Binder mutations against a DUF1579 domain-containing protein

The target is a DUF1579 domain-containing protein from Actinomycetes.

Target sequence: MNALGTHLLADEAAPQLDAFSRFNGSWDLEWSRPGDPVAPTSLTGELHFGTVLGGRAIQDVWIVPAGSIRDDEKRFAFHGTTIRFFDDALGAWRSTWVEPIQGRVRKFIGRRVGDEMHLVSTDEDPFLRWRFTEVGPDSFVWLGEYSDDEARTWRLEEKMVATRR

Starting minibinder sequence: MKKKFKFGGLVLSTEEDRKLFIKLFNLIFDGDDKEAEELVKKHPKFKRVENFLMRVFGPEDIKPIRKK

The predicted pose of the binder on its target:
Amino acid sequence: MNALGTHLLADEAAPQLDAFSRFNGSWDLEWSRPGDPVAPTSLTGELHFGTVLGGRAIQDVWIVPAGSIRDDEKRFAFHGTTIRFFDDALGAWRSTWVEPIQGRVRKFIGRRVGDEMHLVSTDEDPFLRWRFTEVGPDSFVWLGEYSDDEARTWRLEEKMVATRR
Amino acid sequence: MKKKFKFGGLVLSTEEDRKLFIKLFNLIFDGDDKEAEELVKKHPKFKRVENFLMRVFGPEDIKPIRKK
């Protein structure tokens, strides 16, 4: 392990991070864009969560498709990372997605809503909501939604079904 | 020309606005409803922010309408 890995990776999350540290580990993904007629029916992917930055943050890596990217998959492919921490002053999560294949940097504020984790964008148009839903110890459904009407209604853009490895 | 509601995109560009956003967020989710109402009365541009926060993060019985 090099010096970056040594100073990034951590063994334990602070207890208040359990809303996301519970996802730590590796997952198989089934990705789709249900309302997009030109998208593939589904792509396989993988997802990895870990504790970082001295136990103060949770980081993930999302990879779609798993393995080699075929030419007809390039416009849908992504390999990105999220770093998120709980901002005590705000009382909410601050979350940043960085994805260089599609060239995206997206910032969110997150809170638990019922049994779900909701992340809402802070500077995107249309407005985004990313949800962790149907969360169990070994499965969850992630939904990527957008709103054109100030969060009065939402349209589903992306769906990921996650199963723990 | 399309107006959009972003609580970060309400252009929290000043230190005052960022502090007010944090204060409003805490008042709402700590249940200090009278104080939140007073803050919004003094700073009317935050009414839209308050409504938005309640739609996306509020108690289960005030959740935003979902599209089927």

However plausible they seem, all structures and binding effects here are computed predictions, not measurements.

1. The first candidate mutates tyrosine-sized territory in the binder's first helix: phenylalanine 29 to tyrosine. Phe29 rests against the target's Arg111. Is the predicted effect on binding a gain, a loss or neutral? A gain. Tyr29 keeps that contact and adds a hydrogen bond to the backbone of target Arg112. The binder also shifts, and its Lys6 forms a salt bridge with target Asp123. The hydroxyl probably helps by supplying a polar anchor without sacrificing the ring. This candidate becomes the running best.

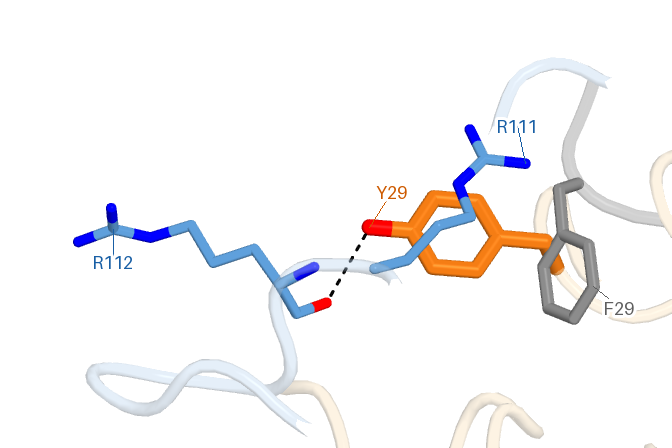
Phenylalanine 29 to tyrosine beside target Arg111 and Arg112, with the old side chain gray, the new one orange and target residues blue. Only one of the repeated predictions is pictured each time, with dashes for its possible hydrogen bonds; the description keeps to bonds found in a majority of the models.

2. In a binder loop, Phe7 touches the target's Ile109, Val120, Thr122 and Phe127. Is binding predicted to be tighter or looser after mutating phenylalanine 7 to isoleucine? Much looser. The candidate cannot be placed reliably on the target, so its new contacts are unknown. Isoleucine is still hydrophobic, but with the rest of the binder as it stands, it may be unable to cover the patch that the ring spans. The running best keeps Phe7.

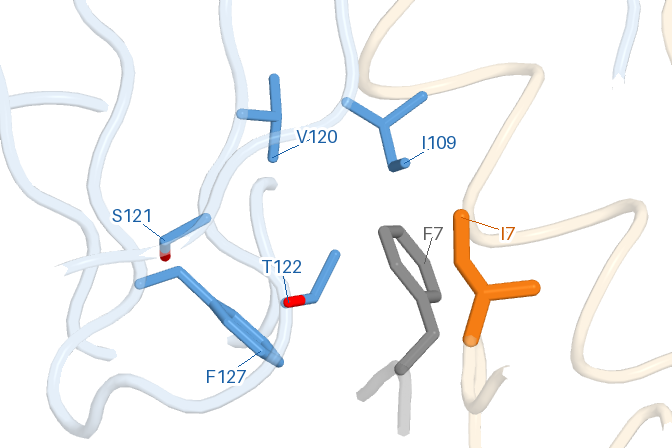
Phenylalanine 7 to isoleucine, with target Ile109, Val120, Thr122 and Phe127.

3. Phe25, in the binder's first helix, lies against the target's Ala92, Ile109 and Arg111. What verdict would you give phenylalanine 25 to histidine? Strongly unfavourable; predicted binding falls steeply. No trustworthy arrangement of the complex emerges. Histidine has a smaller, more polar ring, and its nitrogens would probably give up water without finding good partners beside alanine and isoleucine. Phe25 stays.

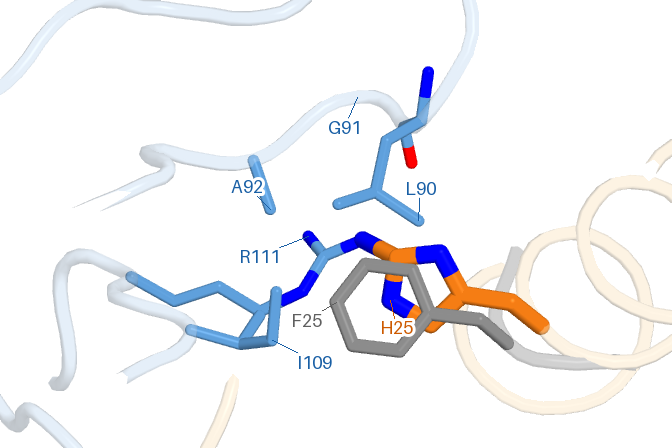
Phenylalanine 25 to histidine, near target Leu90, Ala92, Ile109 and Arg111.

4. In the binder's third helix, Phe57 meets the target's Arg111, Val113 and Val120. Does mutating phenylalanine 57 to tryptophan make the association less stable? Yes, the modelled association becomes less stable. Where the binder would sit is now uncertain. A reasonable inference is that the double ring is too bulky for the space between the arginine and the valines, so the mutation is not carried forward.

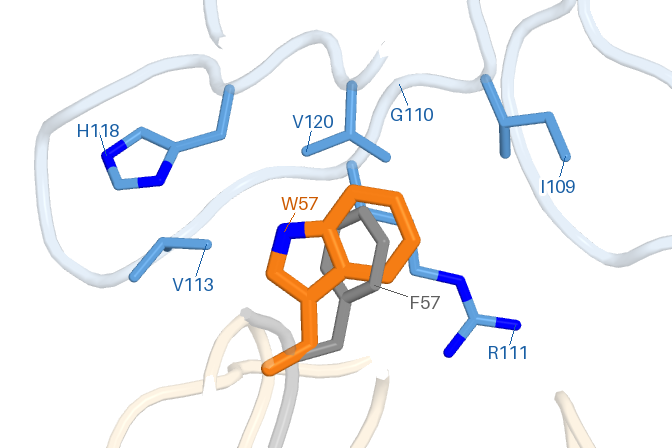
Phenylalanine 57 to tryptophan, among target Arg111, Val113, His118 and Val120.

5. Arg55, in the binder's third helix, hydrogen-bonds to the backbone of target Glu150 and leans on Ala151 and Arg152, close to the latter's positive charge. Is arginine 55 to asparagine an upgrade or a downgrade for predicted binding? A downgrade. Asn55 retains the hydrogen bond and the Ala151 contact but no longer reaches Arg152. The packing offered by the long side chain seems to be worth more than relief from the like charge. Arg55 remains.

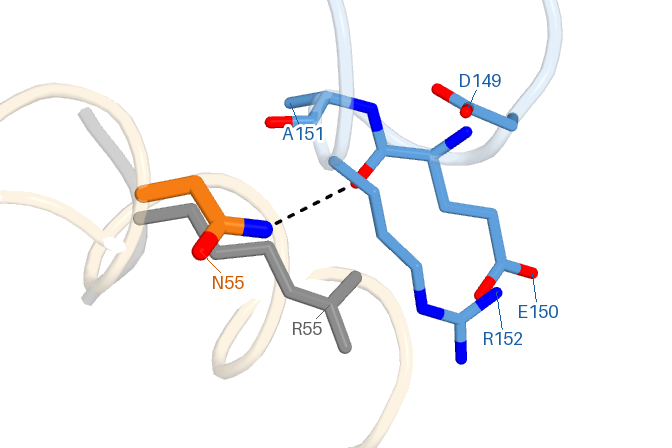
Arginine 55 to asparagine, beside target Glu150, Ala151 and Arg152.

6. The binder's loop residue Lys6 lies along target Asp123 and forms a salt bridge with it. Would you call lysine 6 to threonine a gain, a loss or neutral? A predicted loss, with no dependable picture of the complex. Threonine is short and uncharged, so it presumably cannot replace the attraction of lysine to this acidic target loop. The running best is unchanged.

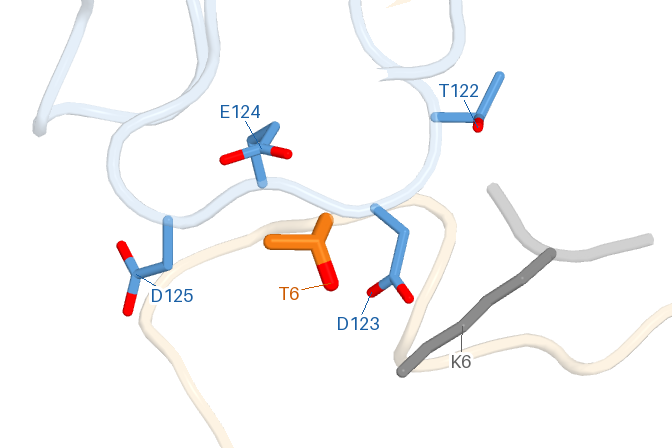
Lysine 6 to threonine, laid onto the earlier design's pose, with target Thr122, Asp123, Glu124 and Asp125.

7. From the binder's third helix, Arg48 makes a salt bridge with target Glu150. Tighter or looser binding after mutating arginine 48 to alanine? Looser, according to the prediction, which leaves the binder's position unresolved. A methyl group has neither the reach nor the charge to pair with glutamate, making the missing salt bridge the likely cause. Arg48 is retained.

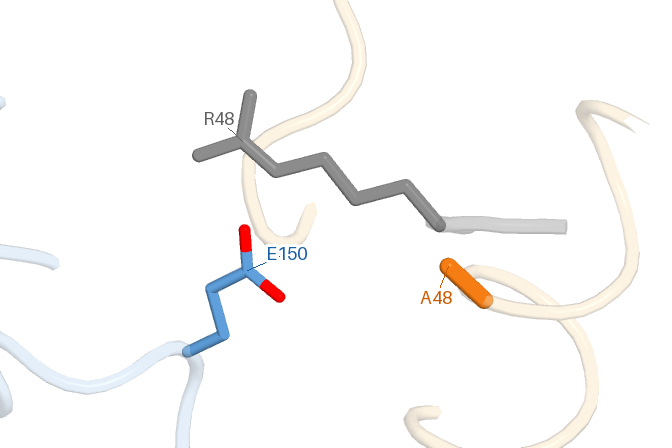
Arginine 48 to alanine, with target Glu150.

8. Phe5, in a binder loop, touches the target's Ile109. How would you judge phenylalanine 5 to aspartate for binding the target? Unfavourable; computed binding goes down. Asp5 gives up Ile109 and forms a salt bridge with target Arg94. The new charge pair apparently fails to repay the lost hydrophobic contact, perhaps because both charged groups are already well served by water. The running best keeps Phe5.

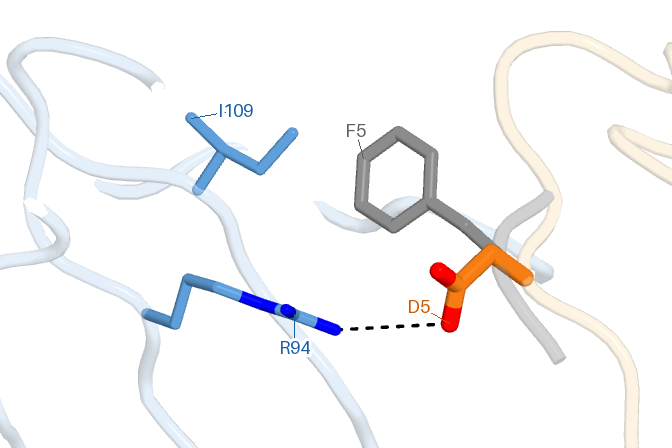
Phenylalanine 5 to aspartate, with target Arg94 and Ile109.

9. This candidate mutates phenylalanine 57 to asparagine, where the binder's third helix contacts target Arg111, Val113 and Val120. Is the association expected to become less stable? Yes, it is. The prediction does not settle on a bound arrangement. A small amide probably leaves the valines poorly covered, and together with the tryptophan result this suggests that both size and nonpolar character matter here. Phe57 stays.

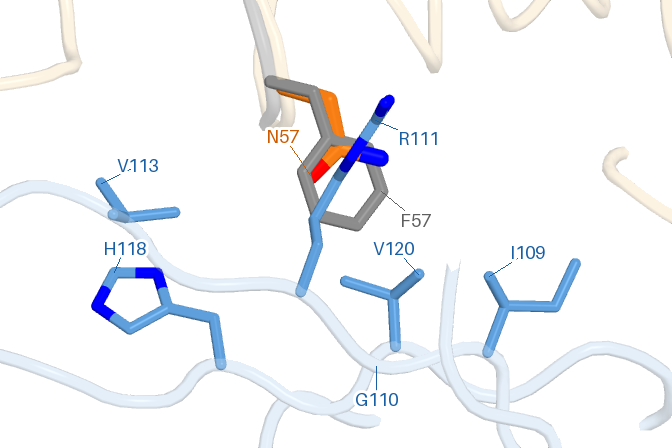
Phenylalanine 57 to asparagine, among target Arg111, Val113, His118 and Val120.

10. Consider arginine 55 to tryptophan in the binder's third helix, where the arginine bonds to the backbone of target Glu150 and touches Ala151 and Arg152. For predicted binding, is it an upgrade or a downgrade? A large downgrade. The complex is too uncertain for new contacts to be read. A broad, rigid ring may be unable to follow this target loop as flexible arginine does, or to keep the backbone bond that even asparagine preserves. The mutation is dropped.

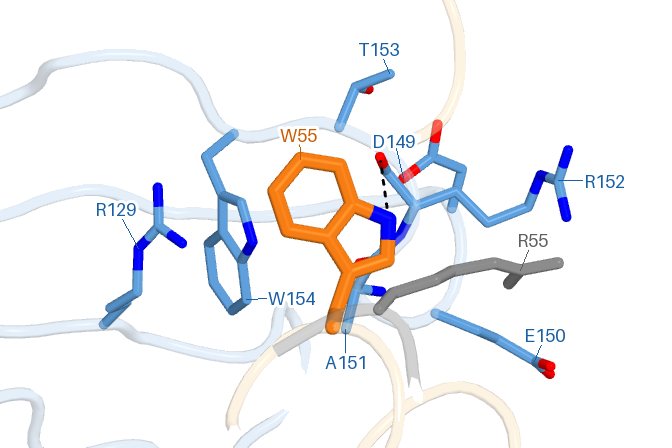
Arginine 55 to tryptophan, near target Glu150, Ala151, Arg152 and Trp154.

11. Tyr29, in the binder's first helix, rests on target Arg111 and hydrogen-bonds to the backbone of Arg112. Does tyrosine 29 to aspartate count as a gain, a loss or neutral? A loss in predicted binding, and the binder finds no convincing placement. Although an acid might seem suited to two arginines, aspartate probably lacks both the flat surface to lie along Arg111 and the length to reach the backbone beyond. Tyr29 is kept.

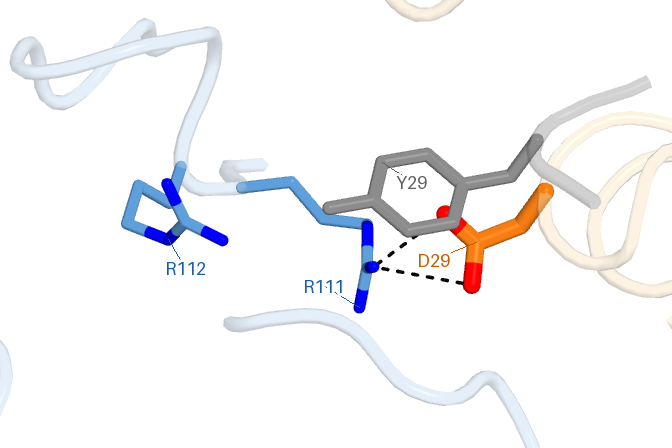
Tyrosine 29 to aspartate, beside target Arg111 and Arg112.

12. This candidate mutates phenylalanine 5 to tyrosine, adding a hydroxyl to the binder loop ring that touches target Ile109. Is modelled binding tighter or looser? Looser. With no reliable structure, contacts cannot explain the result. Since aspartate also does worse here, the position may disfavour polar groups, even the same hydroxyl that helps at binder position 29. Phe5 remains.

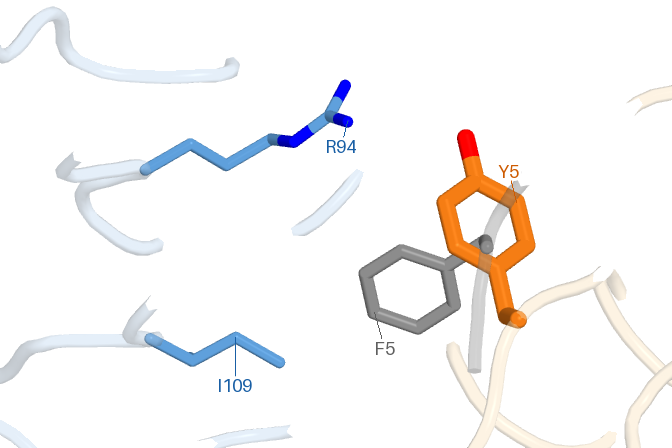
Phenylalanine 5 to tyrosine, with target Arg94 and Ile109.

13. Phe52, in the binder's third helix, presses against the target's Phe127, Glu150 and Ala151. What is your verdict on phenylalanine 52 to valine? Strongly favourable; predicted binding rises greatly. Val52 still touches Phe127 and Glu150 but leaves Ala151. Binder Arg48 now packs against target Phe127 and Glu150, and binder Asn51 hydrogen-bonds to that glutamate. Elsewhere, binder Asn26 loses a hydrogen bond to the backbone of target Leu90, and binder Phe57 parts from target Val113. The smaller side chain plausibly lets its helix neighbours settle against the target. This candidate, carrying Tyr29 and Val52, becomes the running best.

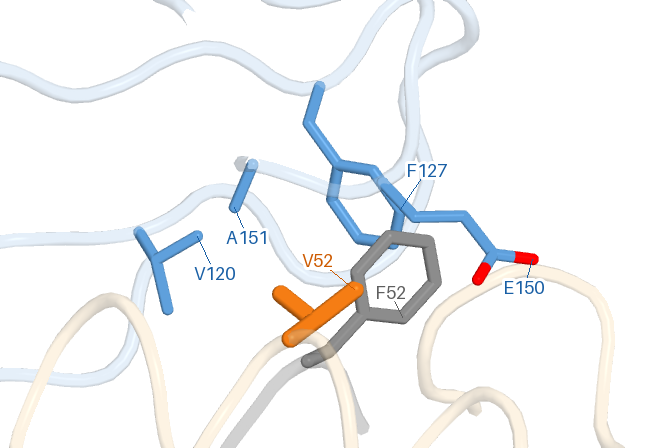
Phenylalanine 52 to valine, with target Val120, Phe127, Glu150 and Ala151.

14. With Val52 in place, the binder's loop residue Phe7 still contacts target Ile109, Val120, Thr122 and Phe127. Does phenylalanine 7 to isoleucine make this association less stable? No, it is predicted to become more stable. Ile7 touches only Phe127 and the binder shifts, so that its Lys3 hydrogen-bonds to the backbone of target Val105, lies against Asp123 and forms a salt bridge with Glu124. The first helix gives up some contacts with target Ala89, Leu90 and Arg111. Only Val52 distinguishes this candidate from the second, so the reversal depends on that residue. Binder positions 7 and 52 both touch target Phe127, and trimming both may permit a fit that is unavailable with Phe52. Ile7 joins the running best.

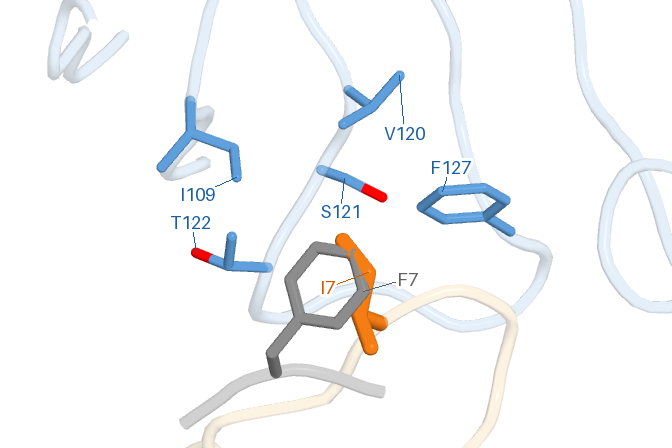
Phenylalanine 7 to isoleucine, near target Ile109, Val120, Thr122 and Phe127.

15. In the binder's third helix, Arg55 still bonds to the backbone of target Glu150 and lies against Ala151 and the like-charged Arg152. Is arginine 55 to aspartate an upgrade or a downgrade? A severe downgrade in predicted binding. Asp55 forms a salt bridge with target Arg129 and both touches and hydrogen-bonds to Trp154. However, the binder moves, and although its Phe21 regains target Leu90, its Lys3 loses hold of target Val105, Asp123 and Glu124. The new partners seem to draw the binder away from a better overall fit. Arg55 stays.

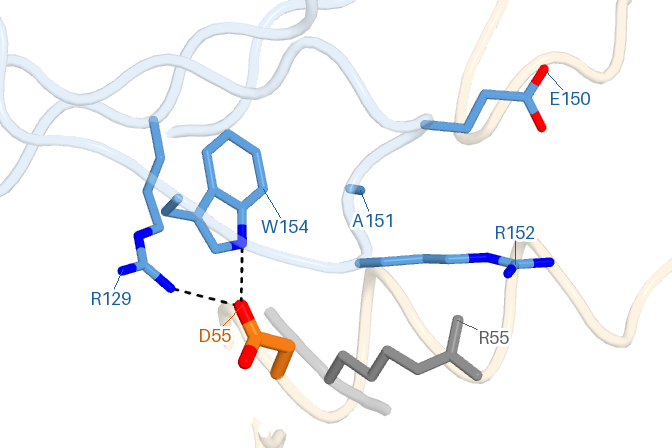
Arginine 55 to aspartate, with target Arg129, Glu150, Arg152 and Trp154.

16. Phe57, in the binder's third helix, now sits against target Arg111, His118 and Val120. Would you label phenylalanine 57 to glutamine a gain, a loss or neutral? A large predicted loss, with no credible placement of the binder. Glutamine is longer than asparagine, but its flexible, polar side chain is probably no substitute for a flat hydrophobic ring either. The mutation is not kept.

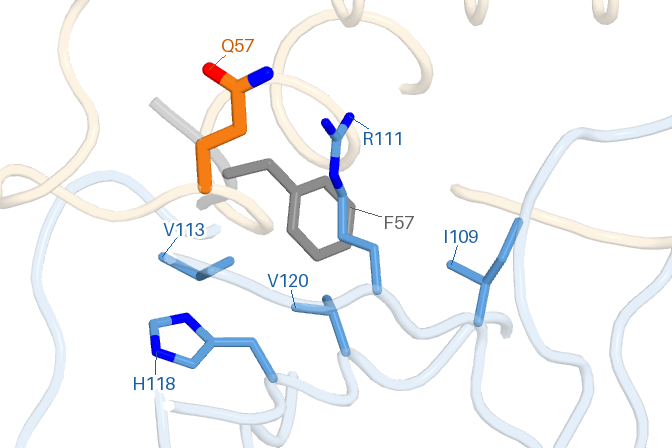
Phenylalanine 57 to glutamine, among target Arg111, Val113, His118 and Val120.

The best design overall is candidate 14, which combines phenylalanine 29 to tyrosine, phenylalanine 52 to valine and phenylalanine 7 to isoleucine. It is predicted to bind far better than the start, and its interface is modelled with confidence.

Final sequence: MKKKFKIGGLVLSTEEDRKLFIKLFNLIYDGDDKEAEELVKKHPKFKRVENVLMRVFGPEDIKPIRKK

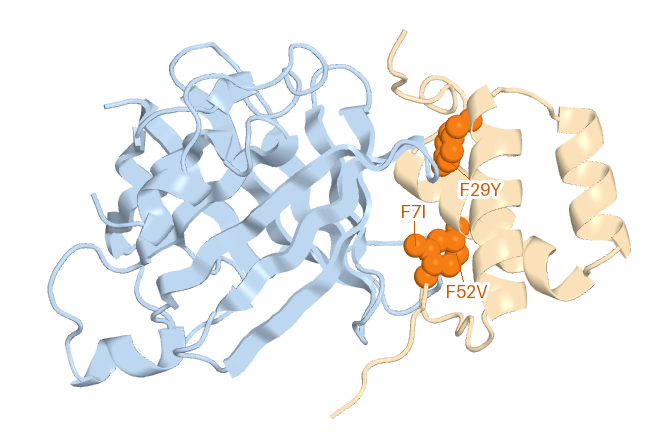
The whole final complex, with the target pale blue, the binder pale orange and the side chains that differ from the start as orange spheres.

The predictions favour a binder that covers the target's strands, around Ile109, Arg111, Val120 and Phe127, with well-sized, largely nonpolar side chains. That means phenylalanine at binder positions 5, 25 and 57, and tyrosine at 29, which still rests on target Arg111 in the final model although its bond to the Arg112 backbone is absent. Valine is preferred at binder position 52, and isoleucine at 7 only in its company.

Around this core, the predictions favour long, positive side chains facing the target's acidic loops. Binder Lys6 and Arg48 end up paired with target Asp125 and Glu150, respectively, while binder Arg55 holds the Glu150 backbone. Binder Lys3 pairs with target Glu124, though no candidate tests it directly. The changes to avoid are polar replacements for the binder's rings at 5, 25 and 57, aspartate at 29, tryptophan at 55 or 57, and shortening the basic residues at 6, 48 and 55. A new salt bridge is not expected to help when it costs established packing, as with aspartate at 5 or 55.